Designing a minibinder against a Flavobacterium DUF4348 protein

The target is a DUF4348 domain-containing protein from Flavobacterium, possibly just one domain of it.

Target sequence: MNKIKITITSLLISFIMQAQEKSEAENFIIDFFKKREKDKVTYYTDKIWPFNLEGIKDALKKTTLQIRDTRFAKDIDEMPISIVFTNKEMDYVYNEIEKNNKEGWAKGKLKDVEFIASENRDKYGTAIYSFSKPVFLRNNTICIFYYDGNEMGTLRTFMKINSEWKYYSMFFQWVN

Starting binder, 73 residues: MIIQYFKNEGGEIMERYEFDNLNDIFDFFKKRLRELKKTDPEEYKRLLRLYKNFLEDIMKDTGGDNEEEYLDF

Backbone model:
Amino acid sequence: MNKIKITITSLLISFIMQAQEKSEAENFIIDFFKKREKDKVTYYTDKIWPFNLEGIKDALKKTTLQIRDTRFAKDIDEMPISIVFTNKEMDYVYNEIEKNNKEGWAKGKLKDVEFIASENRDKYGTAIYSFSKPVFLRNNTICIFYYDGNEMGTLRTFMKINSEWKYYSMFFQWVN
Amino acid sequence: MIIQYFKNEGGEIMERYEFDNLNDIFDFFKKRLRELKKTDPEEYKRLLRLYKNFLEDIMKDTGGDNEEEYLDF
């Protein structure tokens, strides 16, 4: 009896420690796709096209004030009406996105998200094809994250509300 | 401020707009769609598909459930 309880406890502790080794960025992505693609494998690349990096830079340079989107935020009363980012924060966000885009950050680390080679992405239609590493601000209460699919891309702001990442506003989007 | 780009098939930026909020973006799409419905049915169909894709995407981010409200134009 006691040896079995000790063994089970050790397995639970090991399992908990493995879960804690996941990066905050990986946890964000898993949560993001779980909300969107419950019954489907999501396909991605971890590279952002150069033209989209230019759009990210432009938006972060020009947009330091974000106002909460009132039509779609279900937790609106728990969010501030506005966020004023500093230029230092915006430079940090861009530098992290650009650096990690050059190096590749995900490389098959995402449990429920499948990596595909860039040349195969057109086979999946409107599936999400690329996303940035999520960039966290203000003690991991704000996340700035870029993603795109075949016909749309967007740089959006999320806030952590009751341990969940909720949409707050966006910096930009593009459509074909 | 929110920046809206429109790209061609080659990924080149063809149009760039600055909006104060997401509602102004929706109003822009609706106005363009109303005009195209009268003047260019093929472009209307294309832009409507893009607009529906945008709505579906933002609804997934926000948990919204009133997509029909944004299709009345």
């Amino acid at each position: 009896m006691n040896k079995i309880k000790i063994t089970i406890t050790s397995l639970l502790i090991s399992f908990i420690m493995q879960a804690q080794e996941k990066s905050e960025a990986e946890n964000f992505i898993i949560d993001f796709f779980k909300k969107r693609e419950k019954d489907k494998v999501t396909y991605y690349t971890d590279k952002i096209w150069p033209f989209n990096l230019e759009g990210i830079k432009d938006a972060l340079k020009k947009t330091t004030l974000q106002i909460r989107d009132t039509r779609f935020a279900k937790d609106i009363d728990e969010m501030p009406i506005s966020i004023v980012f500093t230029n230092k924060e915006m430079d940090y966000v861009y530098n992290e996105i650009e650096k990690n885009n050059k190096e590749g950050w995900a490389k098959g680390k995402l449990k429920d998200v499948e990596f595909i080679a860039s040349e195969n992405r057109d086979k999946y239609g409107t599936a999400i094809y690329s996303f940035s590493k999520p960039v966290f601000l203000r003690n991991n209460t704000i996340c700035i994250f870029y993603y795109d699919g075949n016909e749309m891309g967007t740089l959006r702001t999320f806030m952590k509300i009751n341990s969940e990442w909720k949409y707050y506003s966006m910096f930009f989007q593009w459509v074909n | 401020m929110i920046i809206q780009y429109f790209k061609n098939e080659g990924g080149e930026i063809m149009e760039r707009y600055e909006f104060d909020n997401l509602n102004d973006i929706f109003d822009f799409f609706k106005k363009r769609l109303r005009e195209l419905k009268k003047t260019d049915p093929e472009e209307y169909k294309r832009l409507l598909r893009l607009y529906k894709n945008f709505l579906e995407d933002i609804m997934k981010d926000t948990g919204g459930d009133n997509e029909e409200e944004y299709l009345d134009f």

The target's site includes strand residues Y147, R156 and M170 to V175, helix residues R36 and N52, and loop residues R71 and F72. All structures and effects here are computed from predicted interfaces, and none is measured. Each design mutates the parent, the best binder so far.

1. The first design changes R to M at position 16, N to D at 23 and N to R at 53. Binder R16 pairs with target D58 but lies near the like-charged K62, N23 hydrogen-bonds to target R71, and N53 grazes target E151. Are the mutations worth keeping? Yes, predicted binding improves, and this becomes the parent. M16 gives up the D58 pair, D23 forms a salt bridge with R71, and R53 hydrogen-bonds to the backbone of target G149 and N150. The new polar contacts may help, though no mutation is isolated.

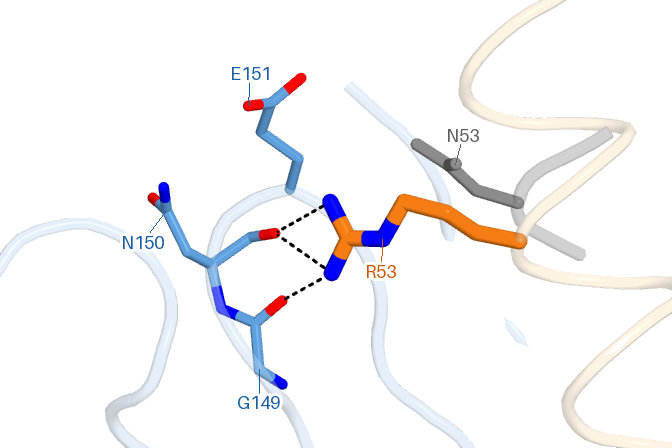
N to R at position 53 beside target G149, N150 and E151, with the old side chain gray, the new one orange and target residues blue. These views use one predicted model apiece and draw its polar contacts as dashes; the text goes by what most predictions agree on, which may be fewer bonds.

2. Binder I3 rests against target K62 and T63, and L50 against target E151. Does I to V at position 3, with L to Y at 50, help or harm? It harms predicted binding greatly, so the parent stays. V3 keeps its backbone hydrogen bonds but loses the side-chain packing, while Y50 lies against target V175 and binder F29 no longer does. Valine may be too short, or tyrosine may crowd its neighbors.

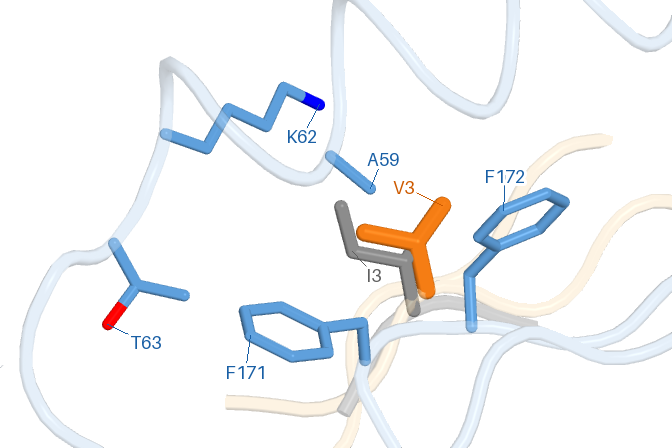
I to V at position 3, with target A59, K62, T63, F171 and F172.

3. Binder G10 skims target F51, and R53 bonds to the target backbone. What would you anticipate from G to Y at position 10 and R to Y at 53? Essentially no predicted change, and the parent stays. Y10 finds no lasting partner, while Y53 leans on target M152, perhaps offsetting the lost hydrogen bonds.

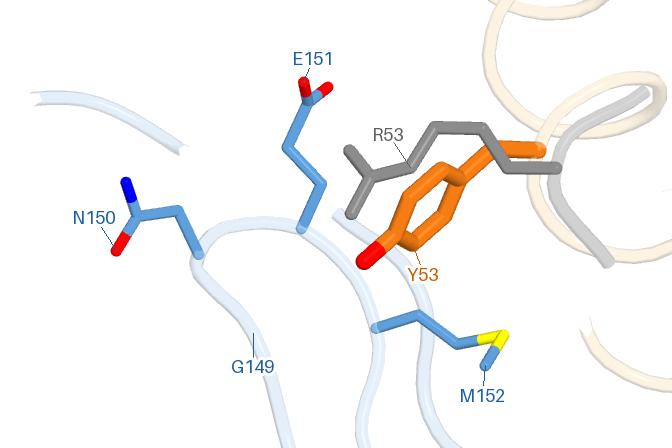
R to Y at position 53, with target G149 to M152.

4. Binder Y5 and K7 both lie against target W174 and pair with the target strand. K7 also hydrogen-bonds to target N52, and F29 touches target V175. Is it worth adopting Y to H at position 5, K to L at 7 and F to L at 29? No, predicted binding falls steeply, and all are dropped. None of the new residues holds a steady contact. Even their backbone bonds vanish, suggesting that this end of the binder strand comes loose.

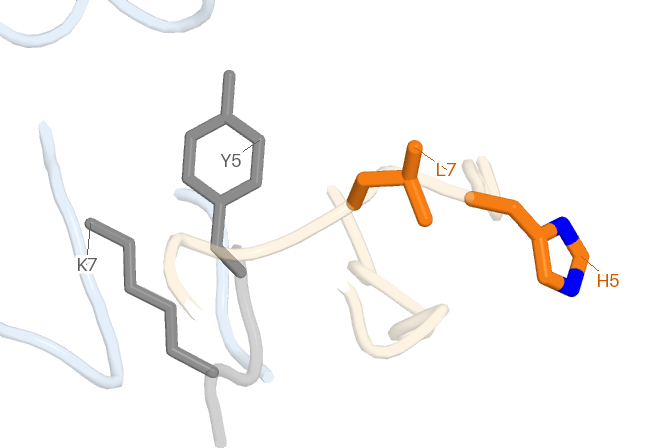
Y to H at position 5 and K to L at 7, with the old binder laid onto the new pose and no target residue near enough to draw.

5. Binder F29 meets target V175, and R53 reaches target G149 and N150. Does F to L at position 29, with R to S at 53, help or harm? It harms predicted binding, so the parent stands. Both smaller side chains lose touch with the target, plausibly for lack of reach.

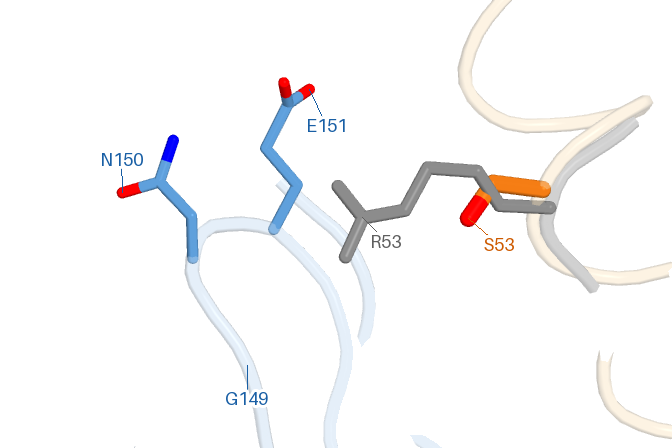
R to S at position 53, with target G149, N150 and E151.

6. Binder Q4 hydrogen-bonds to target Q173, while K7 engages target N52 and W174. What would you expect from Q to F at position 4 and K to R at 7? An improvement in predicted binding, making this the parent. F4 covers Q173 and target V175, and R7 keeps lysine's contacts while adding target F51. Binder L50 moves onto V175 as F29 leaves it. The broad ring and flat guanidinium group probably bury more surface, though their shares are unknown.

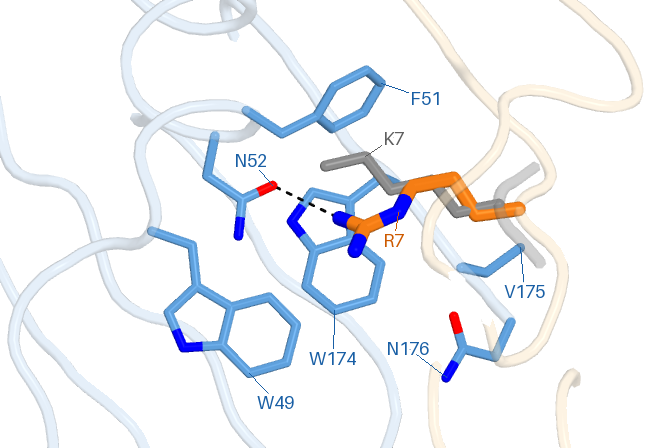
K to R at position 7, with target F51, N52, W174 and V175.

7. Binder D57 and D61 both form salt bridges with target R36 and R156, and D57 hydrogen-bonds to target Y147. Are D to F at position 57 and D to E at 61 worth keeping? No, predicted binding declines, and both are dropped. F57 lies against target Y147 and M152 to T154, while E61 keeps the bridge to R156 but loses R36. Added packing apparently cannot replace charge pairing on this positive patch.

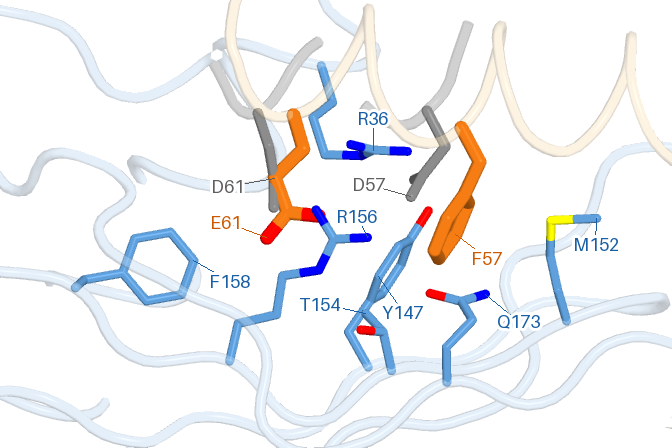
D to F at position 57 and D to E at 61, with target R36, Y147, M152 and R156.

8. Binder Y5 sits against target F172 and W174, and F54 against target M152, M170 and Q173. Does Y to D at position 5, with F to M at 54, help or harm? Neither, really: the prediction is about level, and the parent stays. D5 loses F172 and M54 loses M170, but the strand pairing survives, and binder R7 and N8 gain backbone bonds to target N176. Keeping that pairing may matter more than having a ring at position 5.

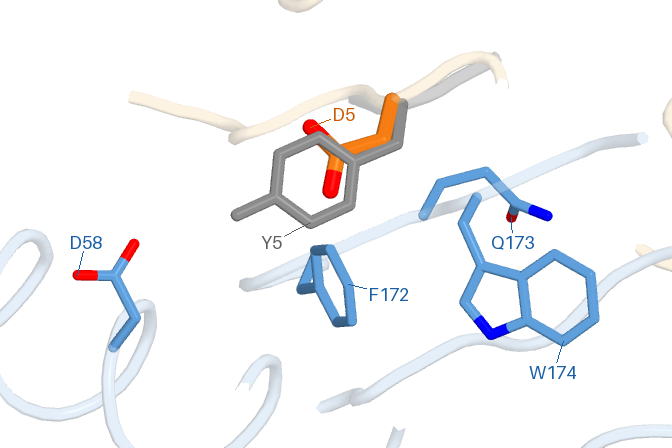
Y to D at position 5, with target D58, F172, Q173 and W174.

9. Binder Y5 still touches target F172 and W174, while F29 now has no stable target contact. What would you anticipate from Y to E at position 5 and F to M at 29? Better predicted binding, and a new parent. E5 keeps tyrosine's contacts, and M29 stays off the target. Elsewhere, binder N8 bonds to target N176 and binder E69 pairs with target R71. These may contribute, but contacts at the mutated positions do not explain the gain.

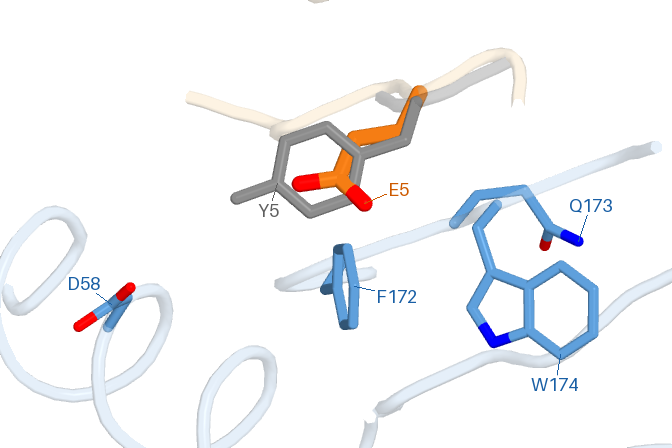
Y to E at position 5, with target D58, F172, Q173 and W174.

10. Binder R7 hydrogen-bonds to target N52 and lies along W174, while N66 brushes target R71. Is it worth adopting R to F at position 7 and N to D at 66? No, predicted binding is far worse, and the parent stays. The binder cannot be placed reliably, so its contacts are unknown. Phenylalanine's side chain cannot hydrogen-bond to N52, a possible cause, though D66 may share the blame.

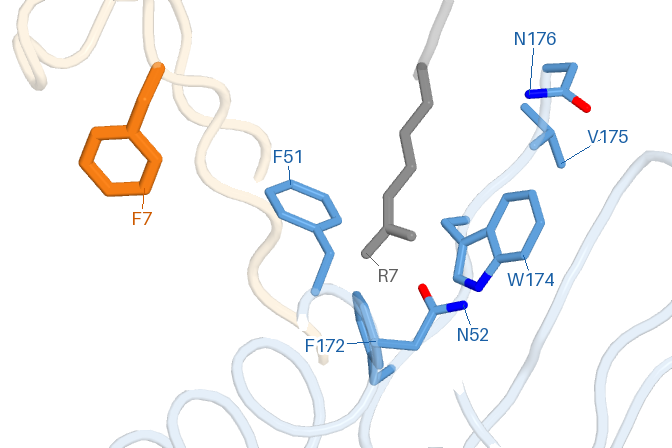
R to F at position 7, with the variant laid onto the parent's pose beside target F51, N52 and W174.

11. Binder M16 grazes target K62, and D23 pairs with target R71. Does M to F at position 16, with D to E at 23, help or harm? Neither, by prediction, so the parent stands. F16 remains marginal, and E23 only skims target R71 and F72. The lost salt bridge appears dispensable here.

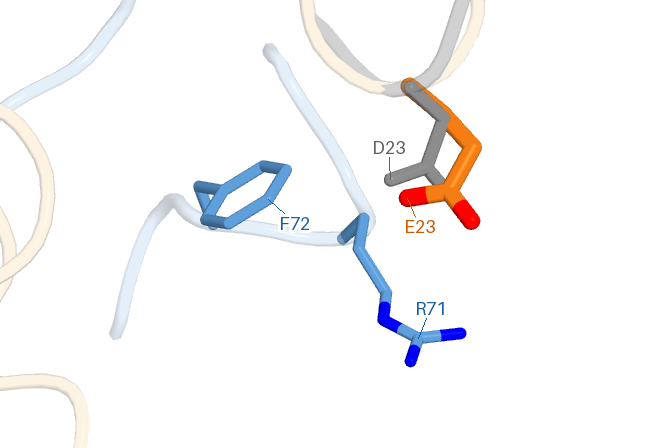
D to E at position 23, with target R71 and F72.

12. Neither binder F19 nor binder L71 has a steady target contact. What would you expect from F to L at position 19 and L to Q at 71? A decline in predicted binding, and both are dropped. The new residues also stay off the target, but binder Y70 loses its hydrogen bond to target R71, and binder K30 comes near that like charge. Altered packing within the binder may be shifting the interface.

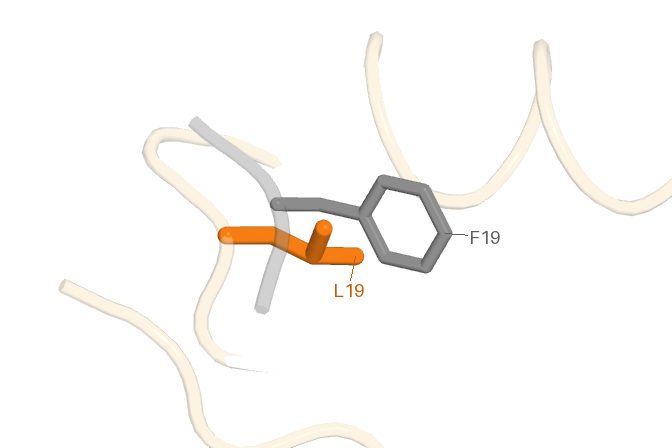
F to L at position 19, with no target residue near enough to draw.

13. Binder M16 is at the fringe of target K62, and K45 has no regular target partner. Are M to R at position 16 and K to E at 45 worth keeping? Not especially; predicted binding barely changes, and the parent stays. E45 also finds no partner. R16 regains its bridge to target D58 along with its closeness to K62, so attraction and repulsion may cancel.

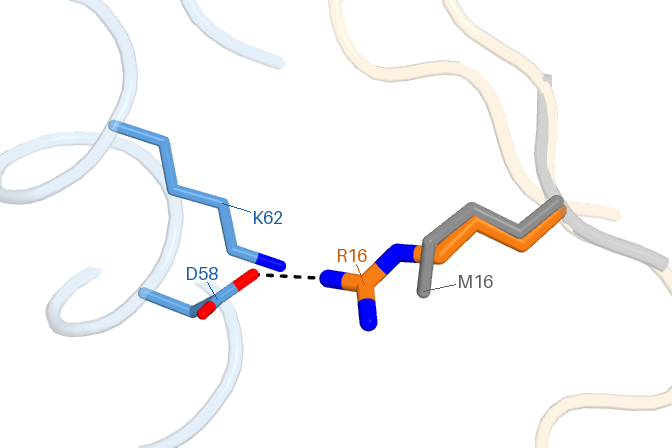
M to R at position 16, with target D58 and K62.

14. Binder F4 covers target Q173 and V175, K60 rests on target R36, and D61 pairs with R36 and R156. Does changing F to N at position 4, K to S at 60 and D to Y at 61 help or harm? It harms predicted binding severely, and all are dropped. No trustworthy binding arrangement emerges. Losing both ring packing and a well-paired charge is a plausible cause, but the effects cannot be separated.

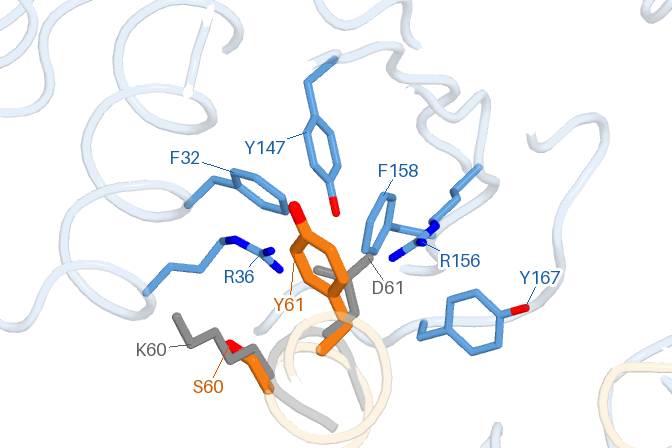
D to Y at position 61 and K to S at 60, with the variant laid onto the parent's pose beside target F32, R36, R156 and F158.

15. Binder F4 lies on the target strand, while D57 engages target R36, R156 and Y147. What would you anticipate from F to H at position 4 and D to W at 57? A large predicted decline, so the parent stays. The modelled placement is too uncertain to give contacts. Tryptophan, like phenylalanine earlier, removes the charge that suits the arginines, and the more polar H4 may add to the loss.

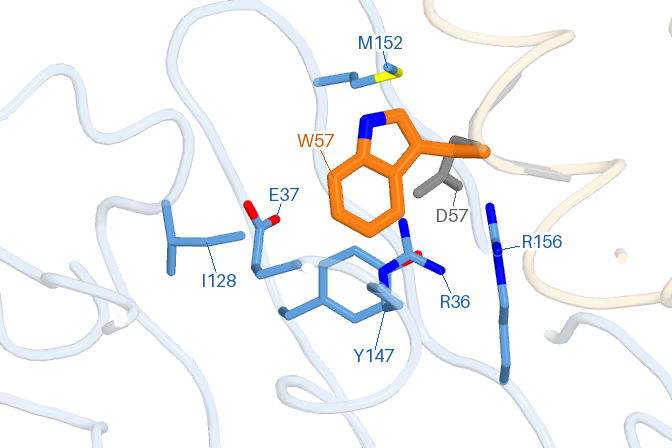
D to W at position 57, with the variant laid onto the parent's pose beside target R36, Y147 and R156.

16. Binder R53 now only brushes target A127, E151 and M152, and G63 skims target K74. Is it worth adopting R to I at position 53 and G to E at 63? Not especially; predicted binding is about the same, and the parent stands. I53 rests on E151, and E63 forms salt bridges with target K35 and K166. Lost binder hydrogen bonds to target N176 may offset these gains.

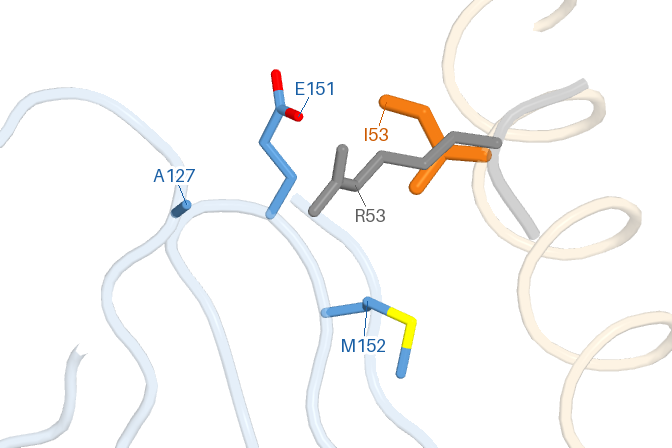
R to I at position 53, with target A127, E151 and M152.

The best overall is design 9, with a confidently modelled interface and far better predicted binding than the start. It carries F4, E5, R7, M16, D23, M29 and R53.

Final sequence: MIIFEFRNEGGEIMEMYEFDNLDDIFDFMKKRLRELKKTDPEEYKRLLRLYKRFLEDIMKDTGGDNEEEYLDF

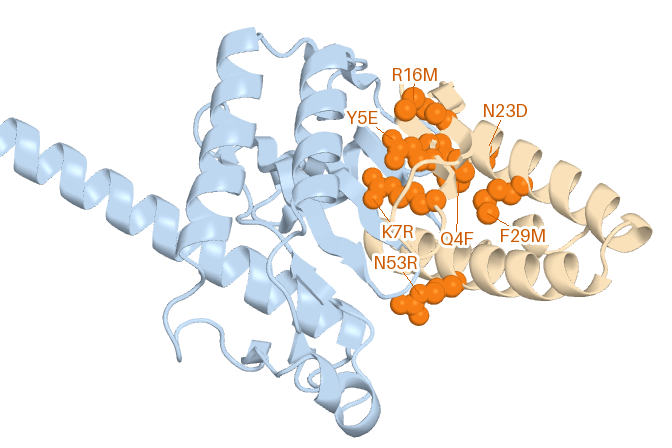
The final complex, with the target pale blue, the binder pale orange and side chains that differ from the start as orange spheres.

The predictions favor a binder strand whose positions 3, 5 and 7 pair through the backbone with target F171, Q173 and V175. Along it, they favor isoleucine at 3, phenylalanine at 4 and a long, positive hydrogen-bond donor at 7. Position 5 accepts acidic side chains. On the helices, they favor aspartates at 57 and 61 facing target R36 and R156, while binder L22, F26 and I58 stay against target F72. Positions 16 and 23 look tolerant, and 53 accepts several side chains larger than serine.

Since mutations come in groups, the cautions are tentative. The predictions disfavor aromatics at 57 or 61, hydrophobic replacements at 7, leucine at 29, valine at 3 with tyrosine at 50, and changing 19 and 71 together, even though neither holds a steady target contact.